Our target is an SXP/RAL-2 family protein from Steinernema, containing an Ani s 5-like cation-binding domain.

Here is the target sequence: MRSLFLFAVFAFLGVSAQQQYFDDNYIHDLQNLVDYPTKMKLKGLKDNRYIPRAQKKQEFEQILNSQPQQVKDAFNQKMAYENIKRQQKQANLQQRMQWMPPAVADAYKQMDQAKNDMSLSDMEYGAKKRQFWGGLSYMDRRQFG

And here is the minibinder we start from: SSRGKLTPAERRAVERFLAMVQKLMAEVRARIASSGSEQTVRFLRALLESDGREEKRYLRMLA

Predicted starting complex, target first:
């Protein structure tokens, strides 16, 4: 309600160096810009649920940095859009959390912390999400799940 | 919904998001015009469509 959009705008404008967020959807986006051998390499990386996401990000960046400038520029244009979308989603979640039971809001906070913990693999992150939701009451899971 | 949903601060924030997406759309159009690759152009056209949907959403919020 008040100031959530203003806070997001200040964060976006006041900190020009954004946190490097990484997501398997970014691998998919690059797959749409590259030749078939590179696409298959990216698929293997995306499908690996067992390495830390920091390592997956590092390997992804090595592949991206090896691409022609035209490919890198197109990918980075998509990432600028995704950054805007991520800021909107975060602002919306913060607003919605004001109306959630404390246990549900805390589960969302814990899931966000796990999402940002790049030392976790995709498998470990998935397990933590299941743990946090599994700790909620039936009524809370039904209403907010 | 109603014109009364946005506070002045919220309205200013939406206006800033609108300006950002419009800038991205202009950059994408320029990049399409200068691209030599069909694959890159298809990718950028899909992105432009996504940007356009966001632009429309912001415009509706401000209407």
């Amino acid at each position: 309600m008040r100031s959530l959009f203003l806070f997001a705008v200040f964060a976006f404008l006041g900190v020009s160096a954004q946190q490097q967020y990484f997501d398997d959807n970014y691998i998919h986006d690059l797959q749409n810009l590259v030749d078939y051998p590179t696409k298959m390499k990216l698929k293997g990386l995306k499908d690996n649920r067992y390495i830390p996401r920091a390592q997956k990000k590092q390997e992804f960046e090595q592949i991206l940095n090896s691409q022609p400038q035209q490919v890198k520029d197109a990918f980075n244009q998509k990432m600028a859009y995704e950054n805007i979308k991520r800021q909107q989603k975060q602002a919306n979640l913060q607003q919605r959390m004001q109306w959630m039971p404390p246990a549900v809001a805390d589960a969302y906070k814990q899931m966000d912390q796990a999402k940002n913990d790049m030392s976790l693999s995709d498998m470990e992150y998935g397990a933590k999400k299941r743990q946090f939701w599994g700790g909620l009451s039936y009524m809370d899971r039904r209403q907010f799940g | 919904s109603s014109r009364g949903k946005l506070t002045p601060a919220e309205r200013r924030a939406v206006e800033r998001f609108l300006a950002m997406v419009q800038k991205l759309m202009a950059e994408v159009r320029a990049r399409i015009a200068s691209s030599g690759s069909e694959q890159t152009v298809r990718f950028l056209r899909a992105l432009l469509e996504s940007d356009g949907r966001e632009e429309k959403r912001y415009l509706r919020m401000l209407a």

Every structure and every effect on binding that follows is computed rather than measured, however believable it sounds.

## Mutant 1: M20E

We begin with M20E, and predicted binding is far weaker than for the parent, meaning our best design so far. M20, in the binder's first helix, rests against the target's F12. With glutamate, the binder finds no reliable placement, plausibly because a charge suits that nonpolar contact poorly.

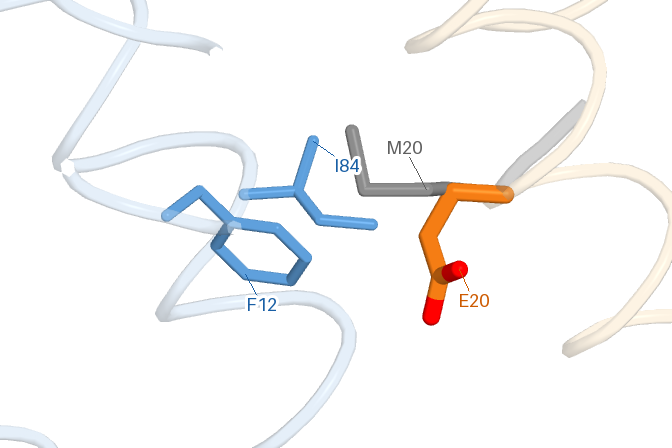
M20E beside target F12 and I84, with the old side chain gray, the new one orange and target residues blue. Only one of the repeated predictions is pictured each time, with dashes for its possible hydrogen bonds; some don't hold up in repeat predictions, and the text doesn't count them.

## Mutant 2: F43V

F43V, in the second helix, is strongly disfavored by the calculation. The phenylalanine spans two stretches of the target, touching D29, N32 and L33 on one and A74 and K78 on the other. Valine is probably too short to bridge them, and no convincing complex emerges.

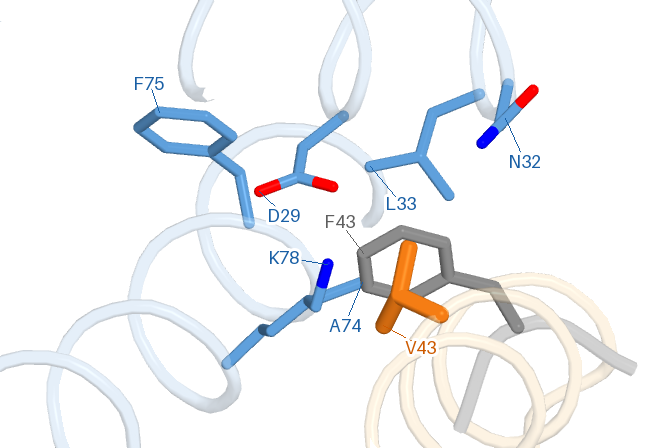
F43V among target D29, N32, L33, A74 and K78.

## Mutant 3: A13L

With A13L, in the first helix, predicted binding drops sharply. The parent's alanine touches target F5. Leucine offers more hydrophobic surface, yet the binding mode becomes uncertain, so perhaps there is little room for it.

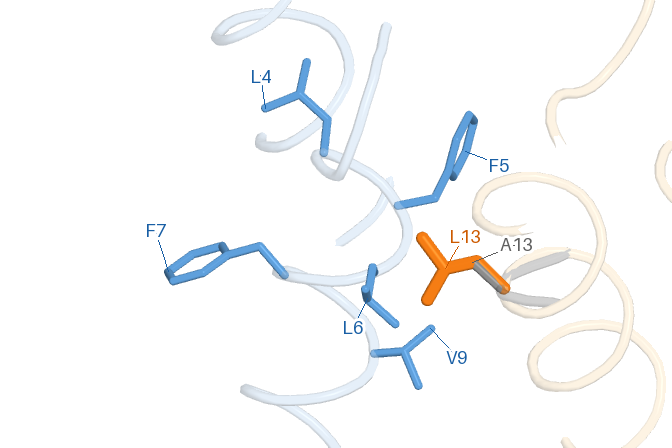
A13L near target F5, L6 and V9.

## Mutant 4: R16M

One turn along, R16M gives much weaker predicted binding. The arginine lies against target V9, a contact you might think methionine could keep, but the mutant has no dependable bound structure. The contacts don't explain this loss.

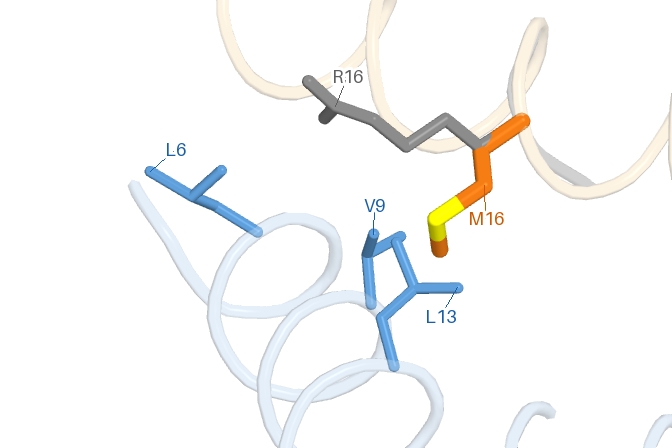
R16M with target L6, V9 and L13.

## Mutant 5: S50Q

S50Q leaves predicted binding about where it was. In the second helix, glutamine leans on target Y81 just as serine does. Elsewhere, binder V21 gains a contact with target I84, while binder A13 loses target F5. There is no net benefit, so we keep serine.

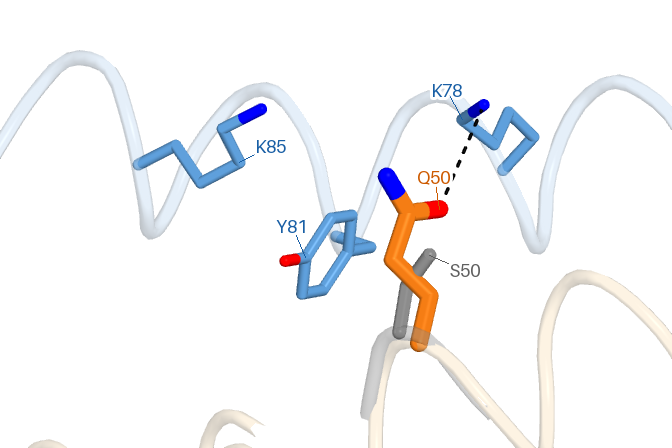
S50Q alongside target K78, Y81 and K85.

## Mutant 6: S50Y

At the same position, S50Y is heavily disfavored by the calculation. Where serine sits against target Y81, we now have no trustworthy arrangement to inspect. Since glutamine is tolerated, the likely trouble is the bulk and stiffness of the ring.

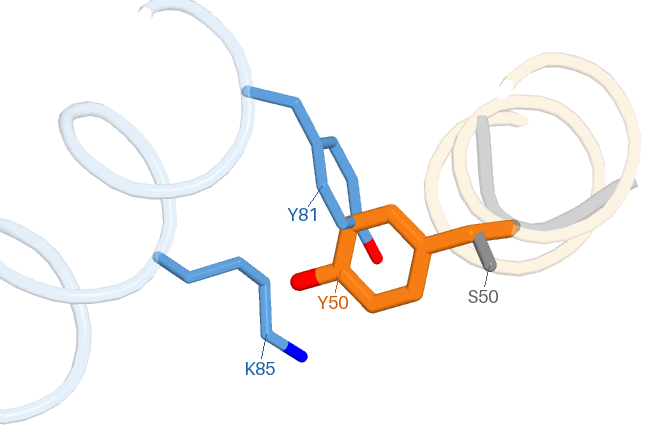
S50Y next to target Y81 and K85.

## Mutant 7: V28L

Next comes V28L, and predicted binding is far weaker. The valine, in the first helix, meets target Q77. Leucine is only a carbon larger, but it branches differently and reaches farther, and the binder's position becomes unclear. That suggests a site sensitive to shape.

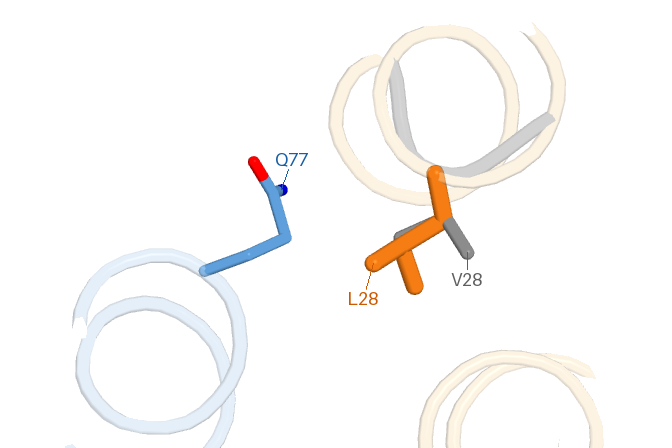
V28L and target Q77.

## Mutant 8: Q39M

Q39M weakens predicted binding greatly. Early in the second helix, the glutamine hydrogen-bonds to the backbone of target N32 and V34 and touches N32 and L33. Methionine has no hydrogen-bond donor in its side chain and yields no well-defined complex. This site may prefer a polar tip.

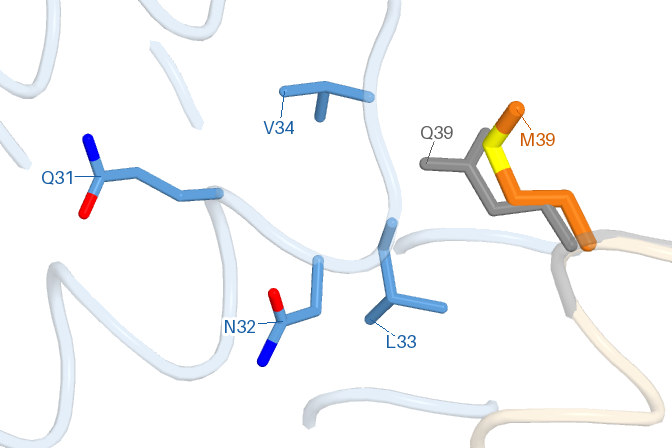
Q39M beside target Q31, N32, L33 and V34.

## Mutant 9: F17M

For F17M, the calculation strongly favors the parent. This first-helix ring lies against target I84 and Q88, whereas the mutant cannot be placed with confidence. Methionine is hydrophobic too, so the ring's broad, rigid face may be what matters.

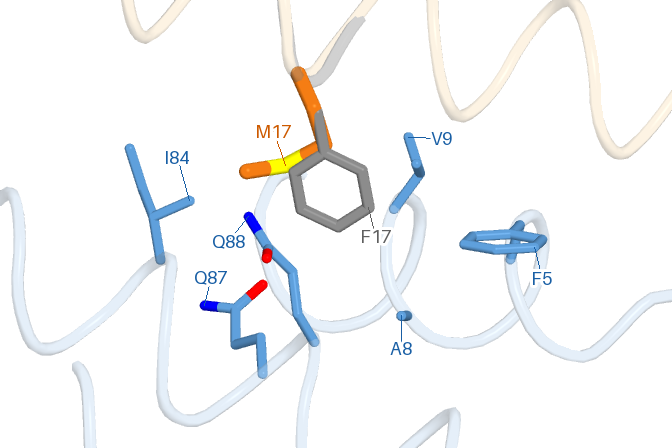
F17M with target F5, V9, I84, Q87 and Q88.

## Mutant 10: A13V

We return to position 13 with A13V, and predicted binding is much weaker. Alanine's contact with target F5 again gives way to an uncertain complex. Both valine and leucine add bulk, so crowding is a reasonable guess, and valine also suits a helix less well.

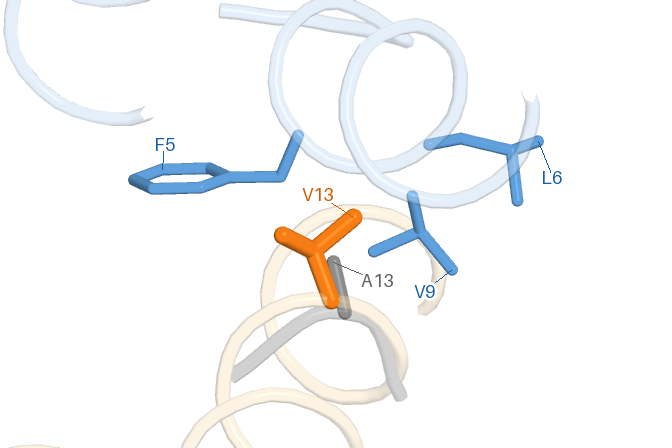
A13V near target F5, L6 and V9.

## Mutant 11: E54R

E54R reverses a charge in the second helix, and predicted binding is stronger. The glutamate touches target Y81 and K85 and forms a salt bridge with the lysine. Arginine gives up that bridge, stays against both residues, and adds hydrogen bonds to target Y81 and Q88.

Notice also that binder R57 no longer sits close to the like charge of target K85, and that binder A13 loses target F5. The new hydrogen bonds, perhaps helped by that eased repulsion, seem to outweigh the losses. This mutant becomes the parent.

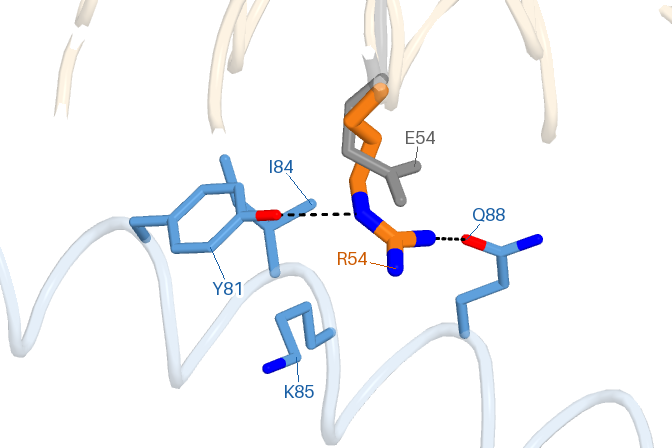
E54R among target Y81, I84, K85 and Q88.

## Mutant 12: L24M

Added to the new parent, L24M is strongly disfavored by the calculation. From the first helix, leucine nestles against target A80, Y81 and I84. Methionine is similar in size, but it leaves the docking unresolved, presumably because a flexible, unbranched chain fills this hydrophobic patch less well.

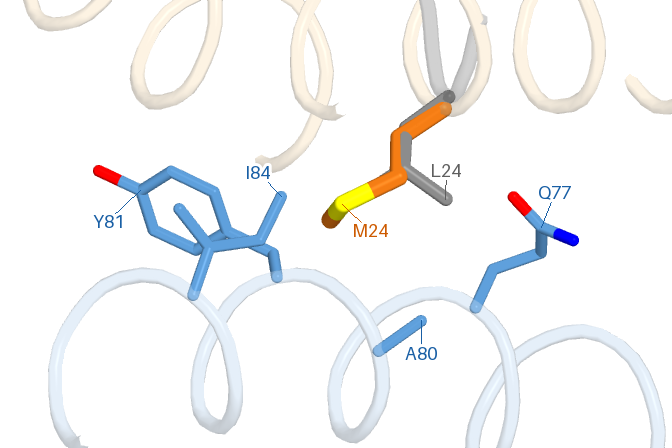
L24M facing target Q77, A80, Y81 and I84.

## Mutant 13: Q39R

With Q39R, predicted binding strengthens. Glutamine's hydrogen bonds to the target backbone disappear, and arginine lies along target N32, L33 and now V34. So those bonds are dispensable, at least in this parent.

Why arginine and not methionine? A long chain with a polar end may suit the site, and the target's acidic D35 is nearby, though no salt bridge appears. Remember too that methionine was tried on the earlier parent. We carry Q39R forward with E54R.

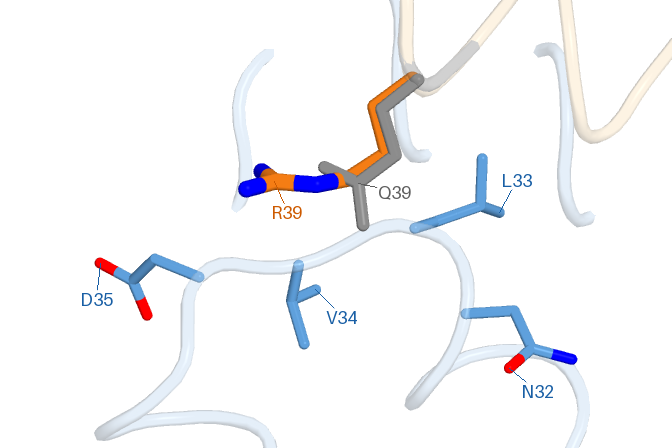
Q39R beside target N32, L33, V34 and D35.

## Mutant 14: L44G

L44G makes predicted binding far weaker. Leucine reaches from the second helix to target A74, and with glycine no credible complex is found. Glycine both removes that packing and tends to loosen helices, and we can't separate the two effects.

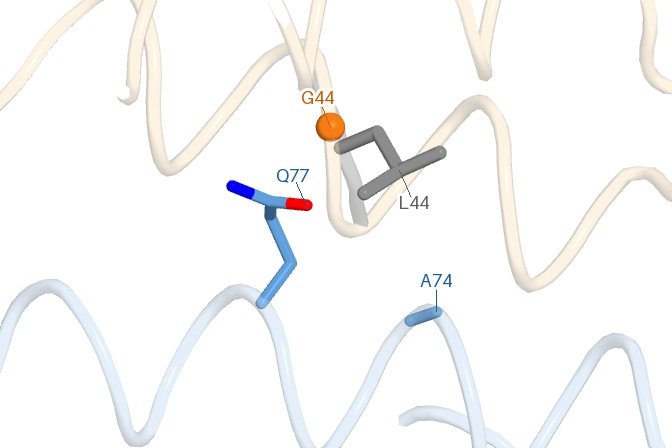
L44G with target A74 and Q77.

## Mutant 15: V21I

V21I, in the first helix, is neither favored nor disfavored by the calculation. Valine only grazes target Y81 and I84, while isoleucine makes real contact with Y81. But that tyrosine loses its hydrogen bonds to binder R54 and the backbone of binder S50, along with its contact with binder D51. The changes apparently cancel, and the parent stays.

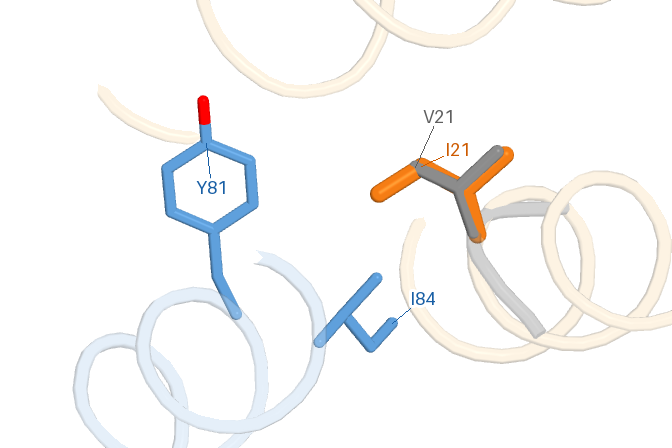
V21I near target Y81 and I84.

## Mutant 16: S37N

With S37N, predicted binding is essentially unchanged. In the loop between the binder's helices, serine just brushes target Q70, and asparagine settles against it. That extra contact seems to be worth little, so the substitution is left behind.

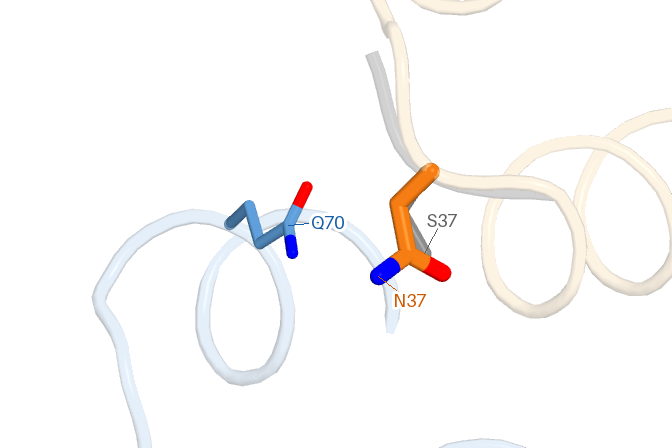
S37N and target Q70.

## What this target wants

The best design is Q39R/E54R, with predicted binding far stronger than at the start and a confidently modelled interface.

Here is its sequence: SSRGKLTPAERRAVERFLAMVQKLMAEVRARIASSGSERTVRFLRALLESDGRREKRYLRMLA

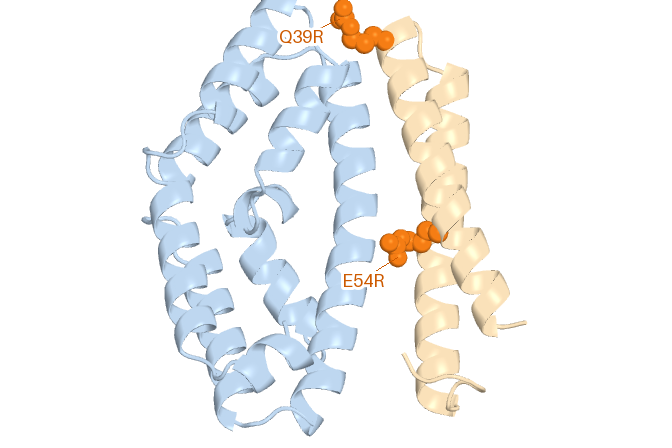
The final complex, with the target pale blue, the binder pale orange and the Q39R/E54R side chains as orange spheres.

So what should you take away? The predictions favor a hydrophobic core of well-matched shapes: aromatic rings at binder positions 17 and 43, leucines at 24 and 44, and valine at 28. Together these cover the target's helical face from A74 to Q88, with binder F43 reaching across to target D29, N32 and L33. Toward either end of the binder's second helix, they favor arginine, at 39 against target N32 through V34, and at 54 for hydrogen bonds to target Y81 and Q88.

The modelled interface also has binder L47 against target Q77, K78 and Y81, and polar links from binder E27, R31, S35 and Y58 to target Q77, D73, Q70 and Q88, respectively. No mutant tests those positions.

The predictions disfavor shrinking or reshaping the core, even conservatively, as well as glutamate at binder position 20, methionine at 39 and tyrosine at 50. They also favor leaving binder A13 and R16 alone, although neither is part of the final interface. And modest enlargements at 21, 37 and 50 are tolerated but bring no predicted gain, so an added contact need not mean a better design.